# Antibody Fv design against a bacterial DUF4351 domain-containing protein

The starting design was an antibody Fv of 221 residues, modelled against a bacterial DUF4351 domain-containing protein, possibly just one domain of it. All structures and binding effects described here were computed, and none was measured. Numbering runs sequentially along each chain and follows no antibody scheme.

Target: MTGMFQRAREEGRAEGMQLGDIAGHHRGRMEGERKLLERQLRRKFGTLSSVVDARLSKASATDLEAWGDNVLDADSIDEVFNPH

Starting design: VH: QVQLTESGPGLVAPSQSLSITCTVSGFPLASYIMHWVRQPPGKGLEWLVVIWGNGDADYNSALKSRLSISKDNSKSQVFLKMNSLQTDDTAMYYCARGNSMAYWGQGTTLTVSS VL: DIELTQSPATLSVTPGDSVSLSCRASQSISNKLHWYQQKSHESPRLLIKYASTLMSGIPSRFSGSGSGTDFTLSINSVETEDFGMYFCQQNQRLPWTFGGGTKLEIK

The Fv sat across two oppositely charged patches. CDR-H2 met the target's helical Arg43 and Lys44, while CDR-H3, CDR-L1 and CDR-L2 met target Leu72, Asp73 and Asp75, where a helix runs into a loop. In CDR-H1, VH Tyr32 rested against target Ser76 and VH Ile33 against target Lys44. This design was the first running best.

Variant 1. Once VH Ile33→Phe + VH Gly53→Asn + VH Asn99→Leu was introduced, the predicted interaction weakened sharply. No reliable pose emerged. VH Gly53 had formed backbone hydrogen bonds with target Arg43 and Lys44, and VH Asn99 had hydrogen-bonded to target Lys44, Leu72 and Asp75. Leucine has no polar side chain, and the other two mutations added bulk near target Lys44; any of these could have mattered.

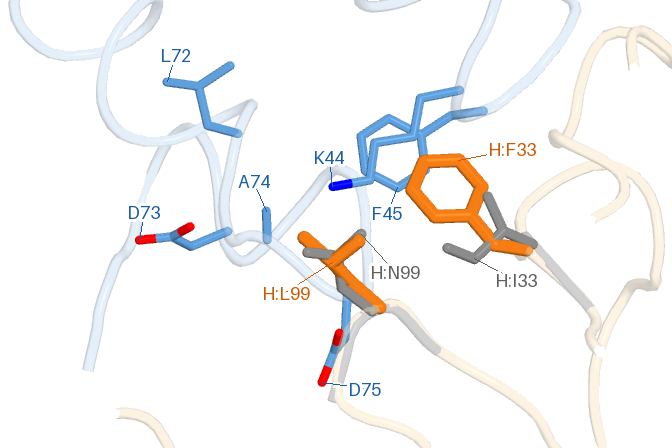
VH Asn99→Leu and VH Ile33→Phe overlaid on the earlier pose near target Lys44 and Leu72 to Asp75, with old side chains gray, new ones orange and target residues blue. These views use one predicted model apiece and draw its polar contacts as dashes; the text goes by what most predictions agree on, which may be fewer bonds.

Variant 2. VH Asp58→Tyr + VL Lys32→Ser was flagged by the prediction as much looser than the running best. VH Asp58 had formed a salt bridge with target Arg43, and VL Lys32 another with target Asp73. Removing a complementary charge at each patch may explain why the complex could no longer be placed with confidence.

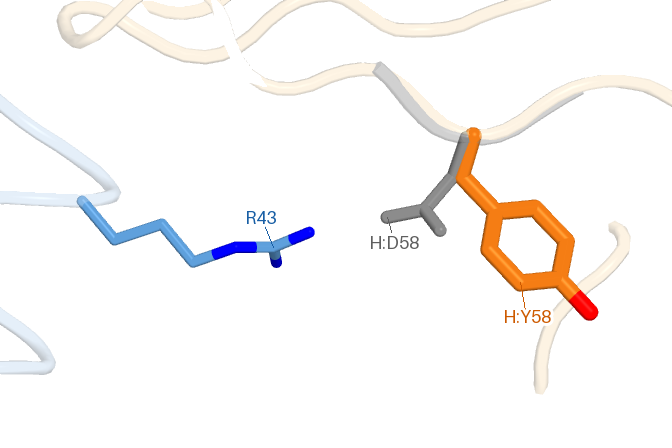
VH Asp58→Tyr overlaid on the earlier pose beside target Arg43.

Variant 3. VH Tyr32→Thr + VH Gly53→Pro + VH Asp56→Gly was expected to weaken binding greatly. The pose became uncertain. Threonine offers less surface to target Ser76, proline restricts the backbone and lacks an amide hydrogen, and glycine cannot replace the salt bridge from VH Asp56 to target Arg43. Their separate costs were unknown.

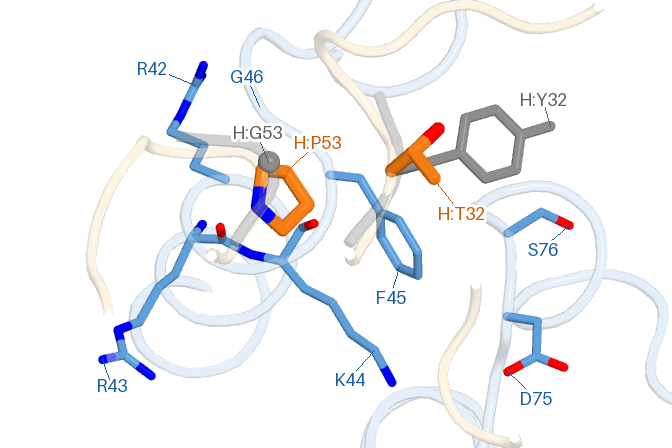
VH Gly53→Pro and VH Tyr32→Thr overlaid on the earlier pose near target Arg43, Lys44 and Ser76.

Variant 4. For VH Ala30→Thr + VH Trp52→Phe + VH Asn54→Asp, predicted affinity fell far below the running best. VH Ala30 had only grazed target Phe45 and Gly46, VH Trp52 had lain against target Arg43 and Lys44, and VH Asn54 had made a backbone hydrogen bond with that arginine. An added acid might seem suited to this basic patch, but no dependable pose resulted, and the old contacts did not explain why.

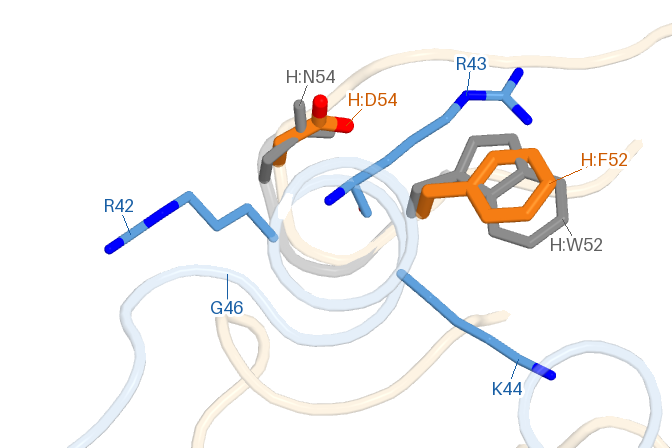
VH Asn54→Asp and VH Trp52→Phe near target Arg42, Arg43 and Lys44.

Variant 5. Under VH Ser31→Asn + VH Tyr32→Trp + VH Gly53→Glu, interaction was predicted to be strongly disfavoured. The model found no convincing placement. All three side chains grew, near target Phe45, Ser76 and Lys44 respectively. Glutamate matched the basic patch in charge, but the close backbone approach at VH Gly53 may have left it no room.

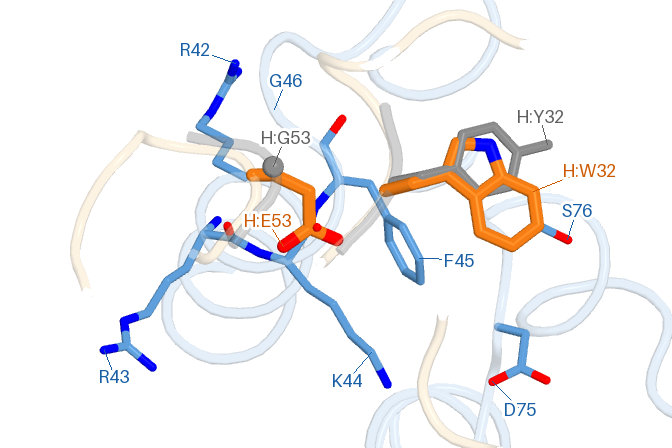
VH Gly53→Glu and VH Tyr32→Trp overlaid on the earlier pose near target Arg43, Lys44 and Ser76.

Variant 6. With VH Ser31→Thr + VL Tyr50→Phe in place, the predicted interaction persisted essentially unaltered. VH Thr31 brushed target Phe45 as serine had. VL Phe50 still lay against target Asp73 but lost the hydrogen bond to its backbone, and VH Asp56 lost its packing against target Arg43. The tyrosine hydroxyl thus appeared dispensable here. The starting design remained the running best.

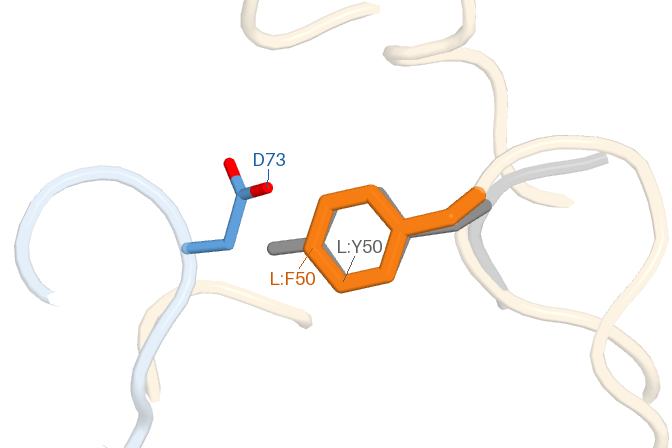
VL Tyr50→Phe beside target Asp73.

Variant 7. VH Asn54→Trp + VH Asp58→Trp came out as probably far looser than the running best in the prediction. Both original residues had engaged target Arg43, through a backbone hydrogen bond and a salt bridge respectively. Tryptophan can stack on arginine, but two large rings may have crowded CDR-H2 while removing a useful charge. No trustworthy pose was obtained.

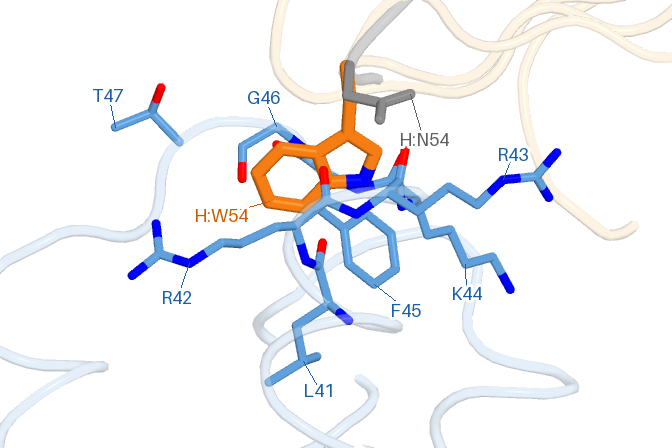
VH Asn54→Trp overlaid on the earlier pose near target Arg42, Arg43 and Lys44.

Variant 8. VH Asn99→Asp + VL Lys32→Arg was expected to impair binding severely. The binding geometry was unresolved. Arginine kept the positive charge that had paired with target Asp73, whereas aspartate put a negative charge where VH Asn99 had touched target Asp73 and Asp75. Repulsion was a plausible cause.

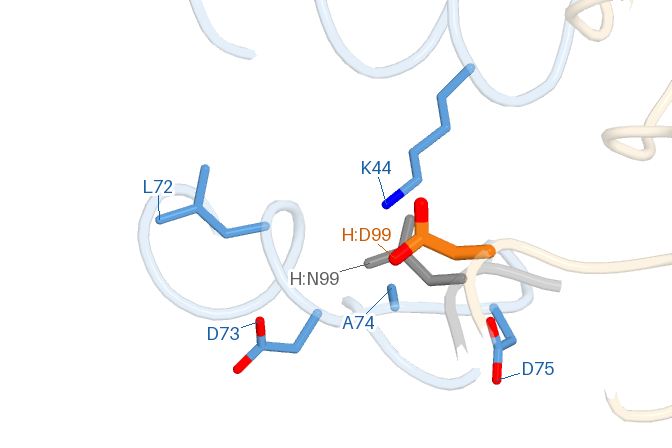
VH Asn99→Asp near target Lys44, Leu72, Asp73 and Asp75.

Variant 9. For VH Asn54→Thr + VH Asp56→Tyr + VH Asn99→Asp, computed affinity dropped steeply. This again placed an acid beside the target's aspartates. It also removed the charge on VH Asp56 and changed VH Asn54, both partners of target Arg43. With no credible pose, the effects could not be separated.

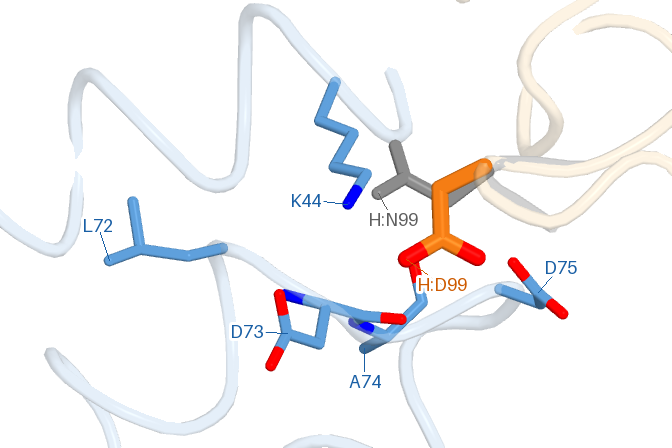
VH Asn99→Asp overlaid on the earlier pose near target Leu72, Asp73 and Asp75.

Variant 10. Under VH Trp52→Tyr + VL Lys32→Arg, interaction was predicted to be favoured. VH Tyr52 lay against target Arg43 and Lys44 as tryptophan had, and VL Arg32 kept the salt bridge to target Asp73, though not the lysine's packing. These similar contacts did not explain the gain. The arginine's presence here pointed further toward VH Asp99 as the problem in variant 8. Both mutations were carried forward in the new running best.

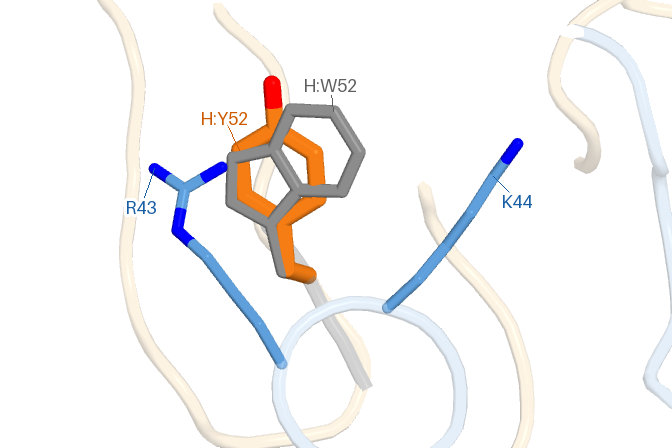
VH Trp52→Tyr beside target Arg43 and Lys44.

Variant 11. Once VH Tyr52→Trp + VH Asn54→Gln + VL Tyr50→Asn was introduced, the modelled interaction weakened. The restored VH Trp52 contacted target Arg43 and Lys44, and VH Gln54 kept the backbone bond to target Arg43 while also reaching target Arg42. VL Asn50 still touched target Asp73 but lost the hydrogen bond, and VL Arg32 gained contact with target Leu72. The added contacts evidently did not compensate, perhaps for losing the two tyrosines.

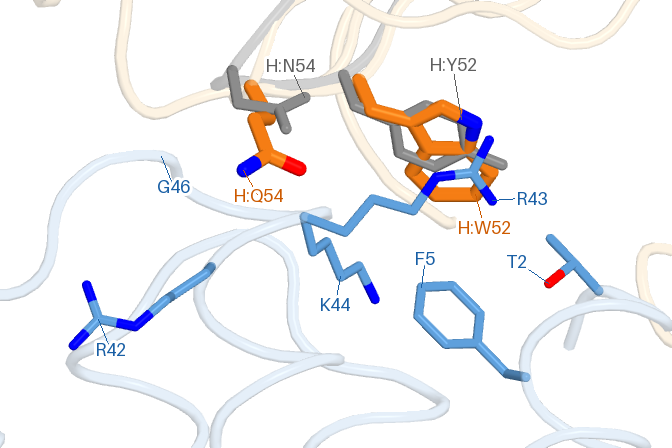
VH Asn54→Gln and VH Tyr52→Trp near target Arg42, Arg43 and Lys44, with the old binder overlaid on the new pose.

Variant 12. VH Gly53→Tyr + VH Asn99→Lys + VL Tyr50→Phe was flagged as likely to bind far more loosely than the running best. No pose could be assigned with confidence. Lysine was a reasonable charge match for target Asp73, and VL Phe50 had been tolerated in variant 6. Suspicion therefore fell on the ring at VH position 53, where the backbone had bonded to target Arg43 and Lys44.

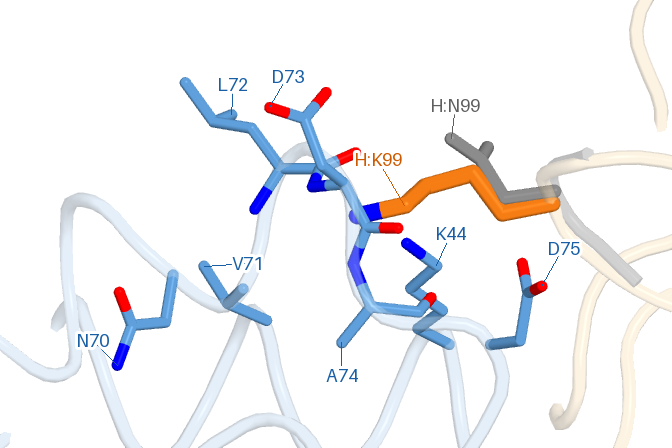
VH Asn99→Lys overlaid on the earlier pose near target Leu72, Asp73 and Asp75.

Variant 13. VH Ile33→Gln + VH Ala102→Ser was expected to improve binding. VH Ile33 had packed against target Lys44, whereas glutamine only grazed it. In CDR-H3, VH Ser102 lightly touched target Asp75, where alanine had made no steady contact. Polar side chains may have suited these charged surroundings, but such faint contacts explained little. Both mutations joined the running best.

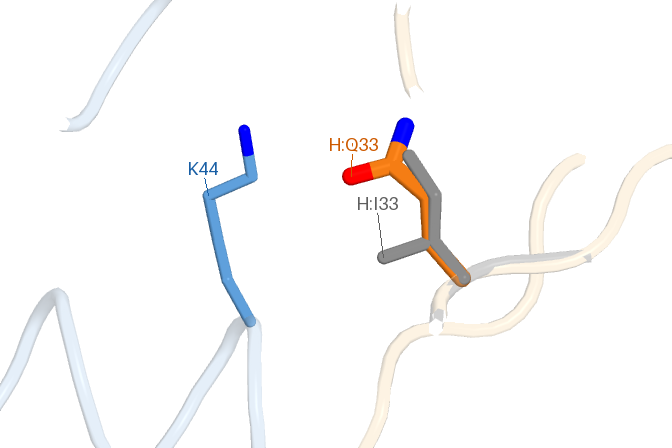
VH Ile33→Gln beside target Lys44.

Variant 14. For VH Tyr32→Gln + VH Gly53→Lys, predicted affinity fell a long way. The placement was unreliable. Glutamine removed the ring that had rested on target Ser76, while lysine brought bulk and positive charge toward target Arg43 and Lys44. Since neutral and acidic replacements of VH Gly53 had also accompanied large losses, size or backbone shape seemed a likelier common cause than charge.

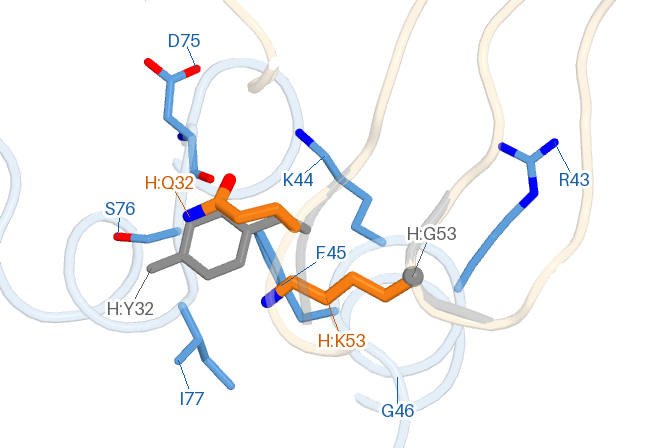
VH Gly53→Lys and VH Tyr32→Gln overlaid on the earlier pose near target Arg43, Lys44 and Ser76.

Variant 15. Under VH Asn99→Lys + VL Asn31→Lys + VL Gln92→Asn, the computed interaction was more favourable. VH Lys99 kept asparagine's hydrogen bonds to target Leu72 and Asp75 and added packing and a salt bridge with target Asp73. Neither mutated VL position made steady contact before or after. Elsewhere, VL Arg32 gained packing against target Asp73, and framework VL Lys49 formed salt bridges with target Asp75 and Glu79. Better charge pairing probably helped, although no mutation was tested alone. All three entered the running best, which also suggested that VH Lys99 had not been the obstacle in variant 12.

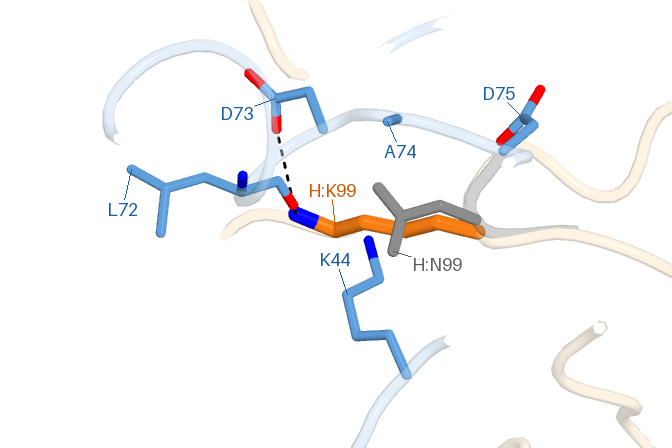
VH Asn99→Lys near target Leu72, Asp73 and Asp75.

Variant 16. After VH Ser31→Leu + VH Tyr52→Trp + VH Asn54→His, the predicted interaction became much weaker. VH Ser31 had skimmed target Lys44 and Phe45, and the other two residues had packed against target Arg43. Tryptophan had fitted in earlier designs, so leucine, histidine or the combined bulk may account for the lack of a well-defined pose.

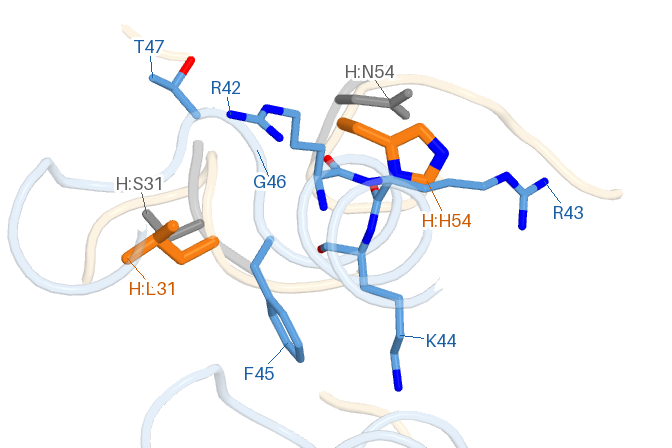
VH Asn54→His and VH Ser31→Leu overlaid on the earlier pose near target Arg43, Lys44 and Phe45.

Variant 17. VH Ala30→Gln + VH Gly98→Arg + VH Ser100→Pro was flagged as probably much looser than the running best. No firm pose was predicted. VH Ala30 and VH Gly98 had made only glancing contacts, but VH Ser100 had bonded to target Asp75 through both backbone and side chain. Proline can donate neither hydrogen bond, and arginine, despite its suitable charge, may have distorted CDR-H3.

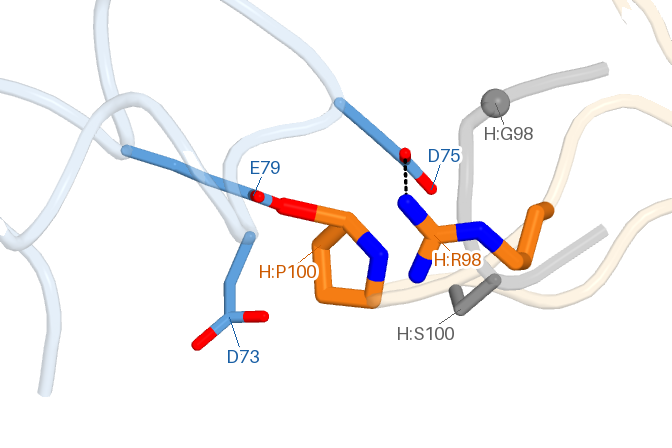
VH Gly98→Arg and VH Ser100→Pro near target Asp73, Asp75 and Glu79.

Variant 18. VH Ala30→Val + VH Tyr52→Asp was expected to weaken binding substantially. The model did not settle on a pose. Aspartate offered target Arg43 an opposite charge but removed the ring that had lain against it, which may have mattered more. Valine's added bulk near target Phe45 and Gly46 could also have contributed.

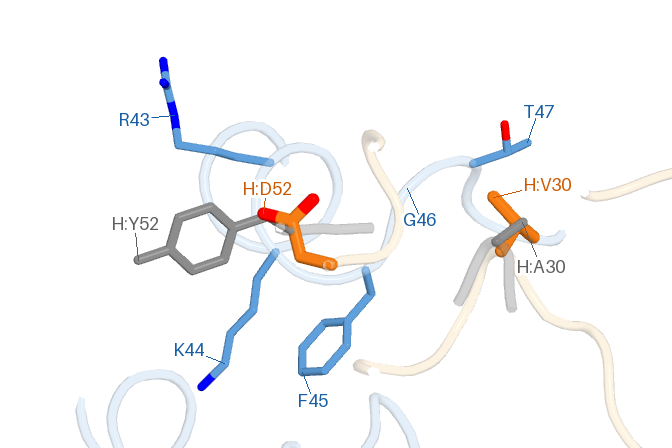
VH Tyr52→Asp and VH Ala30→Val near target Arg43, Phe45 and Gly46.

The overall best was variant 15, which had a confidently modelled interface and was predicted to bind far better than the start. It carried VH Ile33→Gln + VH Trp52→Tyr + VH Asn99→Lys + VH Ala102→Ser + VL Asn31→Lys + VL Lys32→Arg + VL Gln92→Asn.

Final design: VH: QVQLTESGPGLVAPSQSLSITCTVSGFPLASYQMHWVRQPPGKGLEWLVVIYGNGDADYNSALKSRLSISKDNSKSQVFLKMNSLQTDDTAMYYCARGKSMSYWGQGTTLTVSS VL: DIELTQSPATLSVTPGDSVSLSCRASQSISKRLHWYQQKSHESPRLLIKYASTLMSGIPSRFSGSGSGTDFTLSINSVETEDFGMYFCQQNNRLPWTFGGGTKLEIK

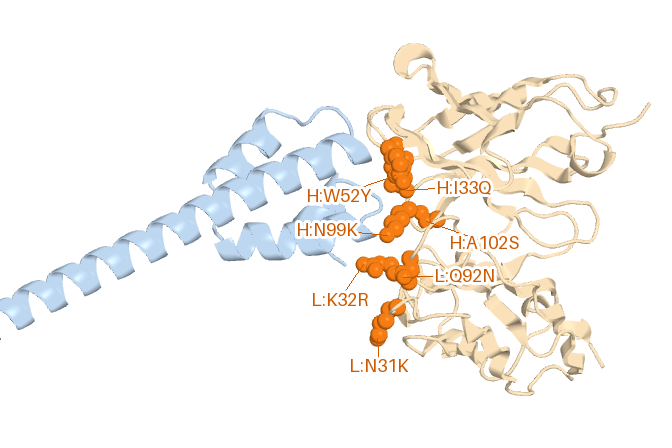
The whole final complex, with the target pale blue, the binder pale orange and side chains that differ from the start as orange spheres.

At target Arg43 and Lys44, the predictions favoured a compact CDR-H2: tyrosine at VH 52, Gly53 and Asn54 making backbone hydrogen bonds, and Asp56 and Asp58 supplying salt bridges. At target Asp73, Asp75 and Glu79, they favoured positive charge from VH Lys99, VL Arg32 and VL Lys49, with VH Ser100 as a hydrogen-bond partner. Rings at VH 32 and VL 50 covered target Ser76 and Asp73.

Because mutations always came in groups, the cautions are inferences. The predictions argued against any replacement of VH Gly53, added bulk at VH 54, an acid at VH 99, proline at VH 100, and loss of the ring at VH 52 or the acids facing target Arg43. Overall, they favoured matching each patch's charge while preserving the close backbone fit.